# Shaping a nanobody against kiwellin

An asparagine sits on a strand of the plant protein kiwellin, offering hydrogen bonds from both its side chain and its backbone. It shares its patch of surface with several aspartates, some basic residues and a few nonpolar ones. This mixed site was the target for a 117-residue nanobody, altered one substitution at a time. Structures and binding outcomes alike are predictions from a computer model's view of the interface, not measurements.

The target: MISLPLPSHAISSCTGPCRDLNDCEGQLICINGKCDDDPDIGIRICPSPSPSHDCKQHGTLYCDGRRYPTYKCSPPVTSSTPAKLTNNDFSEGGDGGGPSSCDGKYHSNSERIVALSTGWFDNRSRCGRMIKITARNGRSVRAKVVDECDSMRGCDKEHAYQPPCKNNIVDGSDAVWNALGLDKDLGIVDVTWSLA

The starting nanobody: QVQLAESGGGLVQPGGSLRLSCSASGGALRFLEEGWYRQAPGKQRELVASISLLDDEYTNYADSVKGRFTISRDNVEKRVYLEMNNLKPEDTAVYYCNAGRFRPSYWGQGTQVTVSS

Numbering runs sequentially along each chain, without an antibody scheme. At the start, the binder's R30 and R101 both hydrogen-bonded to that asparagine, target N87, and formed salt bridges with target D95. Binder L32 and L53 rested against target I188. Each step changed the current lead, meaning the best design up to that point.

## 1. F102→T

Engineered into the starting design, F102→T in CDR3 loosened predicted binding. The phenylalanine had lain against target T86, Q162 and P163, with a backbone hydrogen bond to Q162. With threonine, the model could not place the binder reliably. A small polar side chain probably could not cover the same surface as the ring, and F102 stayed.

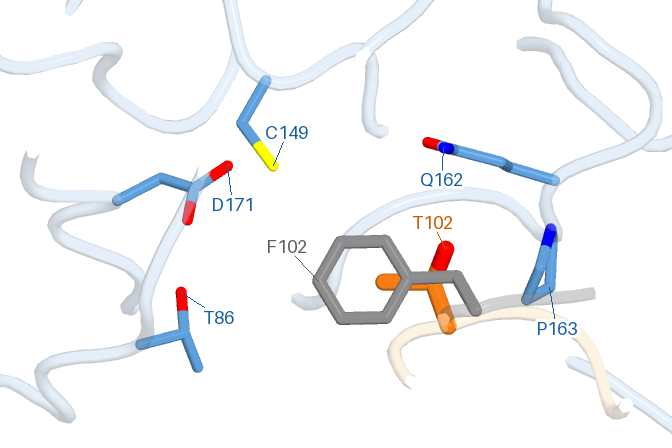
F102→T, with the old side chain in gray, the new one in orange, and target T86, C149, Q162, P163 and D171 in blue. In every panel, a dashed line is a polar contact in that particular model; the text follows the consensus of the predictions, so the two can differ.

## 2. L54→I

The binder bearing L54→I in CDR2 was predicted to stick to kiwellin better than the current lead. Leucine had only grazed target K166 and I188, whereas isoleucine settled against both. Branching closer to the backbone may have put its bulk within reach of I188 and the lysine's hydrocarbon stem. Although binder R101 lost its salt bridge to target D95, this design became the current lead.

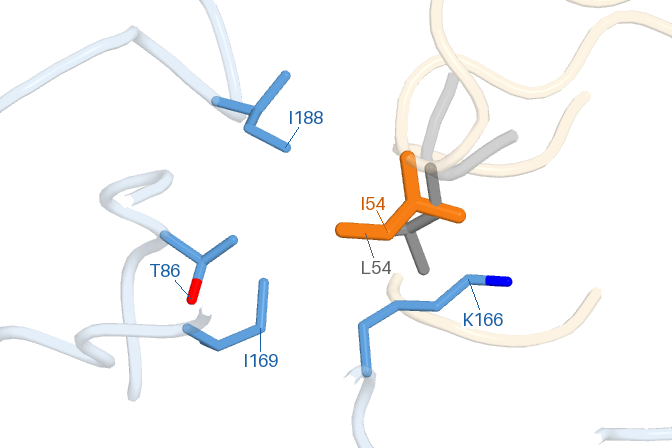
L54→I beside target T86, K166, I169 and I188.

## 3. S52→D

S52→D in CDR2 greatly weakened modelled binding. The serine had no consistent contact with the target, and the variant had no dependable bound arrangement, so contacts do not explain the loss. Perhaps another negative charge disturbed a loop already carrying D55, D56 and E57. Serine was kept.

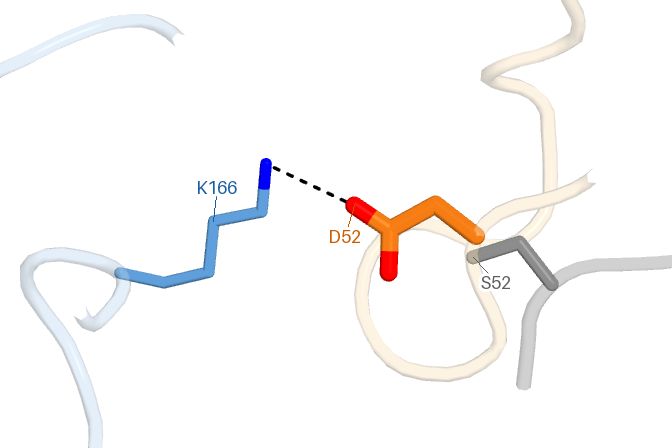
S52→D shown with target K166.

## 4. E33→L

When E33→L was introduced into CDR1, predicted binding declined. The glutamate, salt-bridged to target R66 at the start, only brushed it in the current lead. With leucine, the binder's placement became uncertain. Even a loose attraction between charges may have been useful, or the loop may have needed a polar residue here. The substitution was dropped.

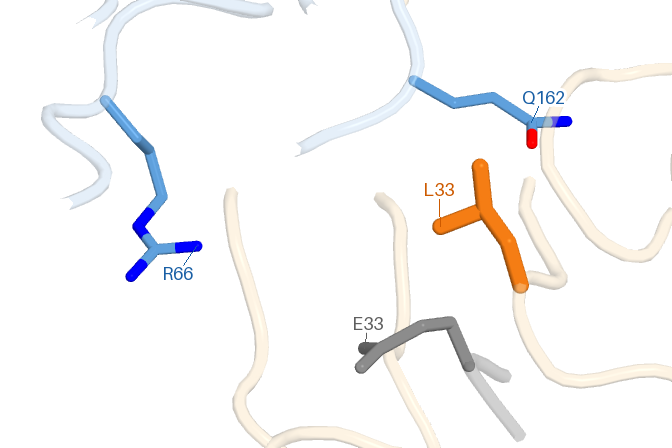
E33→L near target R66 and Q162.

## 5. R30→K

Built into CDR1 of the current lead, R30→K loosened the computed grip on the target. Lysine still lay against target N87 and hydrogen-bonded to it, but arginine's bond to the N87 backbone and its salt bridge with target D95 were gone, and the binder shifted. Arginine's broad guanidinium group can reach several partners at once, which likely explains why positive charge alone fell short. R30 remained.

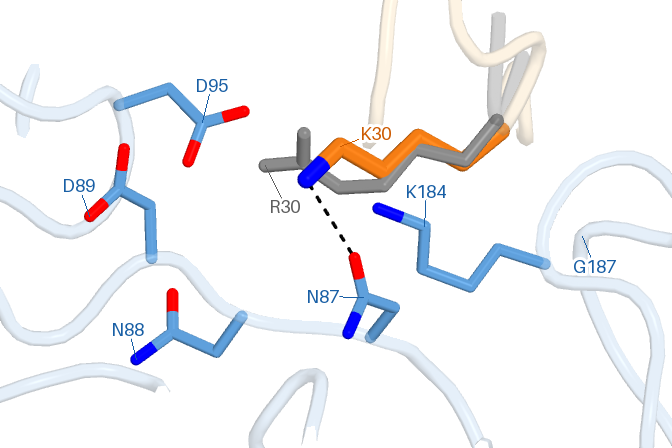
R30→K among target residues including N87, N88, D89 and D95.

## 6. F102→A

The binder carrying F102→A was expected to hold the target far less well than the current lead. The ring had been resting on target Q162 and P163, and cutting it back to a methyl group left no convincing complex. Together with the threonine result, this suggested that the position needed bulk. Phenylalanine was retained.

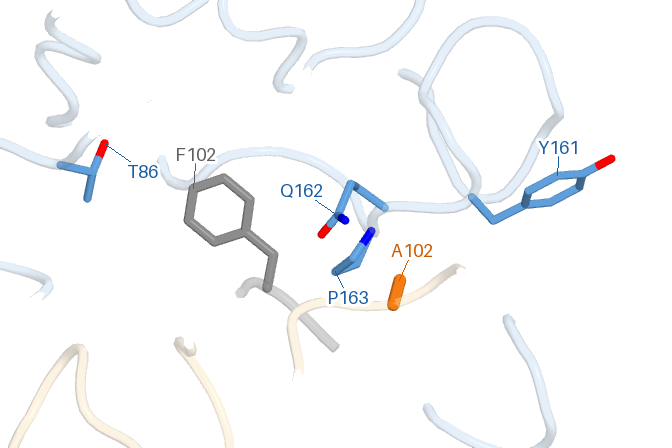
F102→A laid onto the earlier design's pose, with target T86, Y161, Q162 and P163.

## 7. R101→L

R101→L in CDR3 sharply weakened predicted binding. The arginine had hydrogen-bonded to the backbone of target N87, leaned on N88 and formed a salt bridge with D171. Leucine offers neither charge nor a side-chain hydrogen bond, a likely reason the model found no trustworthy fit against this polar patch. The variant was discarded.

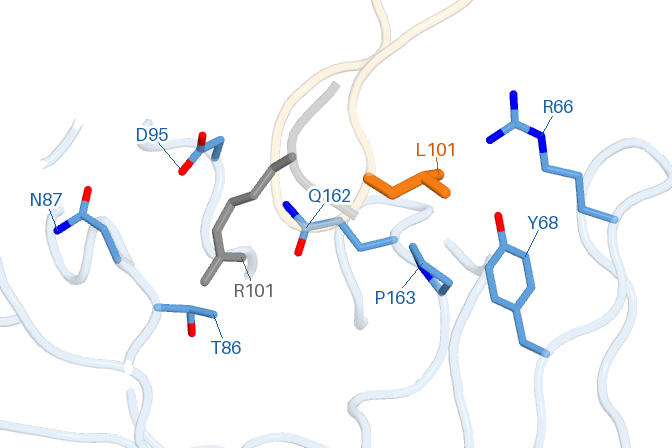
R101→L with target residues including T86, N87, D95, Q162 and P163.

## 8. I54→Q

When I54→Q entered the current lead, modelled binding fell. Isoleucine had been nestled against target K166 and I188, while the glutamine variant could not be positioned with confidence. With isoleucine ahead of both leucine and glutamine, this spot seemed to reward shape as well as nonpolar character. I54 stayed.

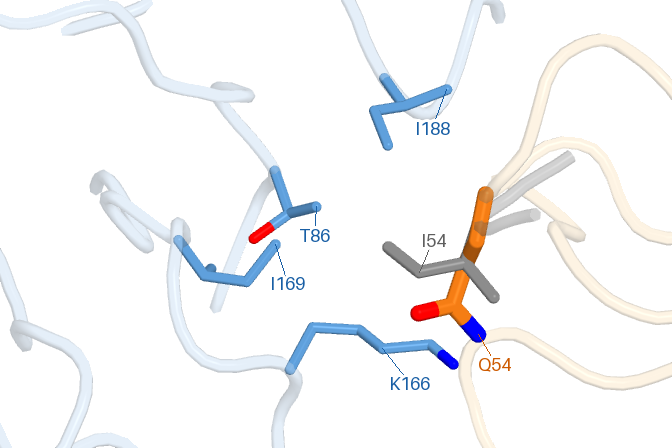
I54→Q laid onto the earlier design's pose, with target T86, K166, I169 and I188.

## 9. F102→Y

Engineered into the current lead, F102→Y roughly preserved predicted binding. Tyrosine sat against target Q162 and P163 just as phenylalanine had. The aromatic ring, missing from threonine and alanine, appeared to be the useful feature, and such rings often stack well on proline. The hydroxyl brought no clear gain, so F102 was kept.

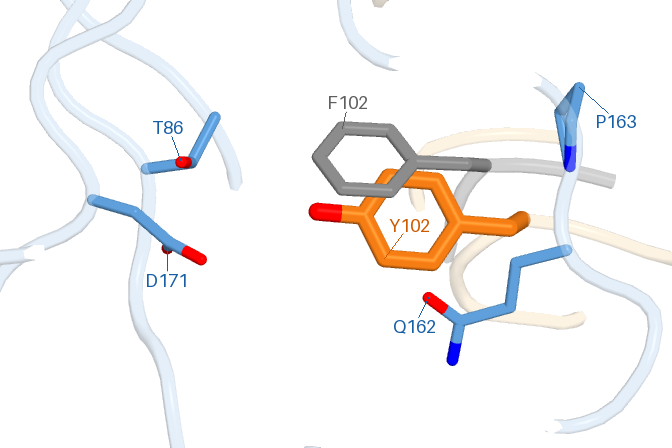
F102→Y alongside target T86, Q162, P163 and D171.

## 10. R103→K

The binder with R103→K in CDR3 was predicted to stick about as well as the current lead. Lysine stayed against target Y161 but gave up arginine's hydrogen bond to that residue's backbone, its salt bridge with target D64 and its contact with P163.

Gains elsewhere may have compensated. Binder D55 paired with target R66, binder R73 hydrogen-bonded to the backbone of target D185, and binder N75 met target L186. The substitution was not carried forward.

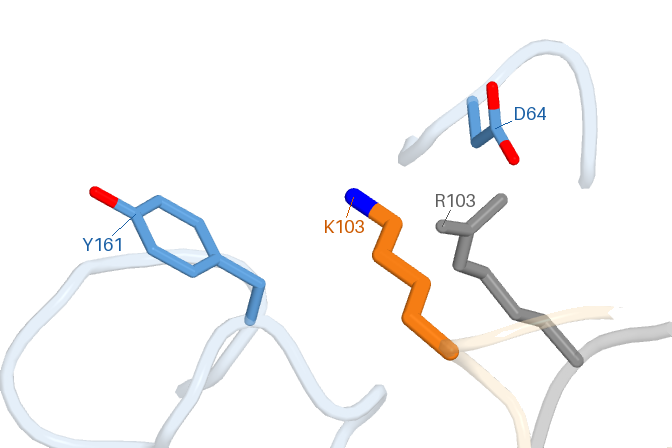
R103→K with target D64 and Y161, the old binder laid onto the new pose.

## 11. L53→N

L53→N in CDR2 weakened computed binding. The leucine made only glancing contact with target L186 and I188, yet asparagine left the binding geometry unresolved. A polar amide is plausibly a poor neighbour for those greasy side chains, though such light contacts are a thin explanation. Leucine remained.

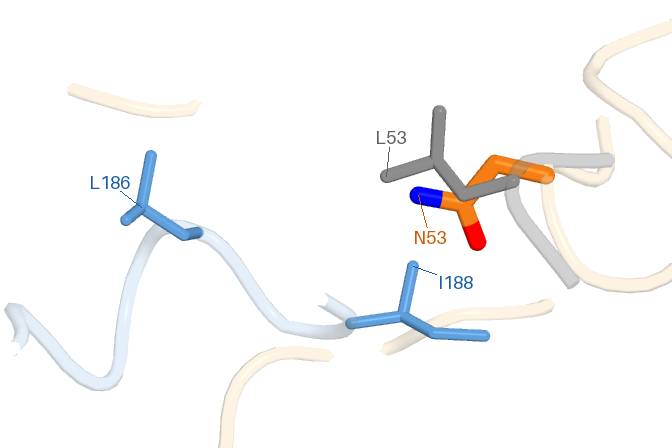
L53→N next to target L186 and I188.

## 12. P104→A

When P104→A was introduced into CDR3, predicted binding improved greatly. Proline had skimmed target R66, while alanine sat against target D95 in a shifted complex. Binder L32 gained contact with target T86, binder E33 met target P163, and the framework's Y37 hydrogen-bonded to target D64. In exchange, binder F102 left target P163, and binder R103 lost its links to target D64 and the Y161 backbone.

Proline restricts the backbone, so removing it may have let CDR3 and the whole binder seat differently. This design became the current lead.

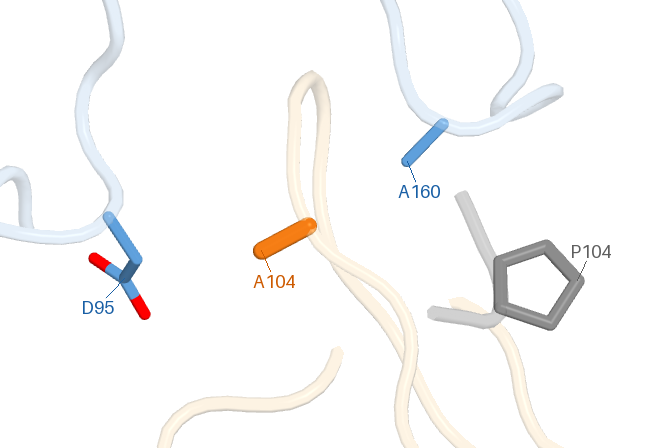
P104→A with target D95 and A160, the old binder laid onto the new pose.

## 13. A28→R

A28→R in CDR1 improved modelled binding. Alanine had scarcely reached target K184 and D185. Arginine hydrogen-bonded to target N87, lay along D89 and formed salt bridges with D89 and D174, so a long, positive side chain seemed well matched to this acidic patch. Binder R103 also gained contact with target G96. The substitution joined the current lead.

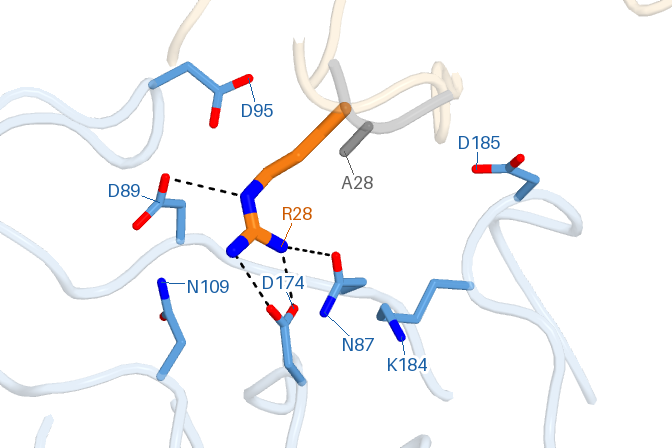
A28→R among target residues including N87, D89, D174, K184 and D185.

## 14. L29→S

Placed in CDR1 of the current lead, L29→S left predicted binding about the same. Leucine had been in faint contact with target D185. Serine hydrogen-bonded to target N87, while binder R30 let go of N87 and rested on target D185. Binder R28 came close to the like charge of target K184, and binder R103 picked up target H159. It looked like an even trade among the partners of N87, and L29 was kept.

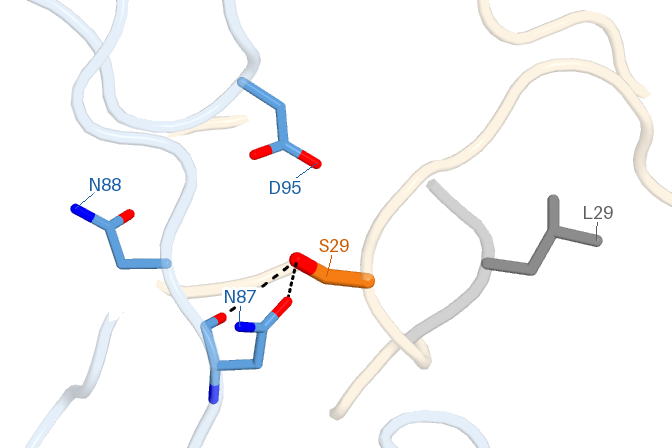
L29→S with target N87, N88 and D95, the old binder laid onto the new pose.

## 15. E33→L

The binder bearing E33→L, now in a background containing A104 and R28, was predicted to stick far worse than the current lead. Leucine kept glutamate's contact with target P163, and binder L53 gained target G187. However, binder L32 came away from target I188, and salt bridges broke between binder D56 and target K84 and between binder K78 and target D183.

The local contact does not explain the drop. Since leucine fared worse in both backgrounds, glutamate may have helped position the surrounding loops. E33 stayed.

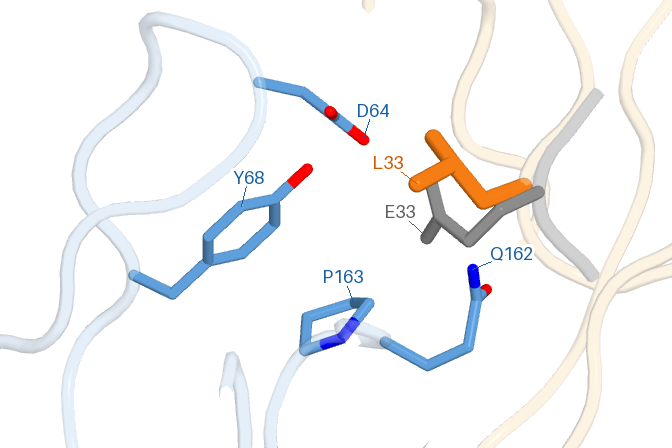
E33→L near target D64, Y68, Q162 and P163.

## The resulting nanobody

The best design overall carried A28→R/L54→I/P104→A. Its predicted binding was far better than that of the starting nanobody, and its interface was modelled with confidence.

Its sequence: QVQLAESGGGLVQPGGSLRLSCSASGGRLRFLEEGWYRQAPGKQRELVASISLIDDEYTNYADSVKGRFTISRDNVEKRVYLEMNNLKPEDTAVYYCNAGRFRASYWGQGTQVTVSS

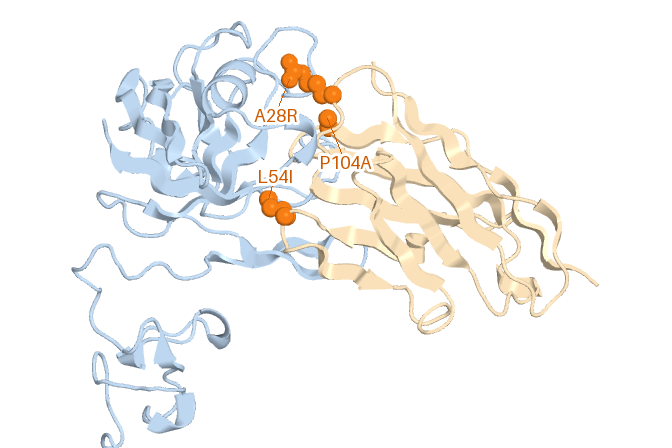
The final complex, with kiwellin in pale blue, the binder in pale orange and the side chains that differ from the start as orange spheres.

## What kiwellin wants from a binder

The predictions favored arginines at binder positions 28, 30 and 101. Each hydrogen-bonded to target N87 while pairing with acidic target residues: R28 with D89 and D174, R30 with D95, and R101 with D171.

They also favored nonpolar contact around target I188, supplied by binder L32, L53 and I54, and an aromatic ring at binder position 102. That ring finally lay against target T86, C149, C165, I169 and D171, although its alternatives were tested only before P104→A shifted the binder. Alanine was strongly preferred to proline at 104. The binder's acidic D55 and D56 complemented target R66, K166 and K84, but were never varied.

Tyrosine at 102, lysine at 103 and serine at 29 were tolerated where tried. The predictions argued against small residues at binder position 102, lysine at 30, leucine at 33 or 101, polar amides at 53 and 54, and aspartate at 52.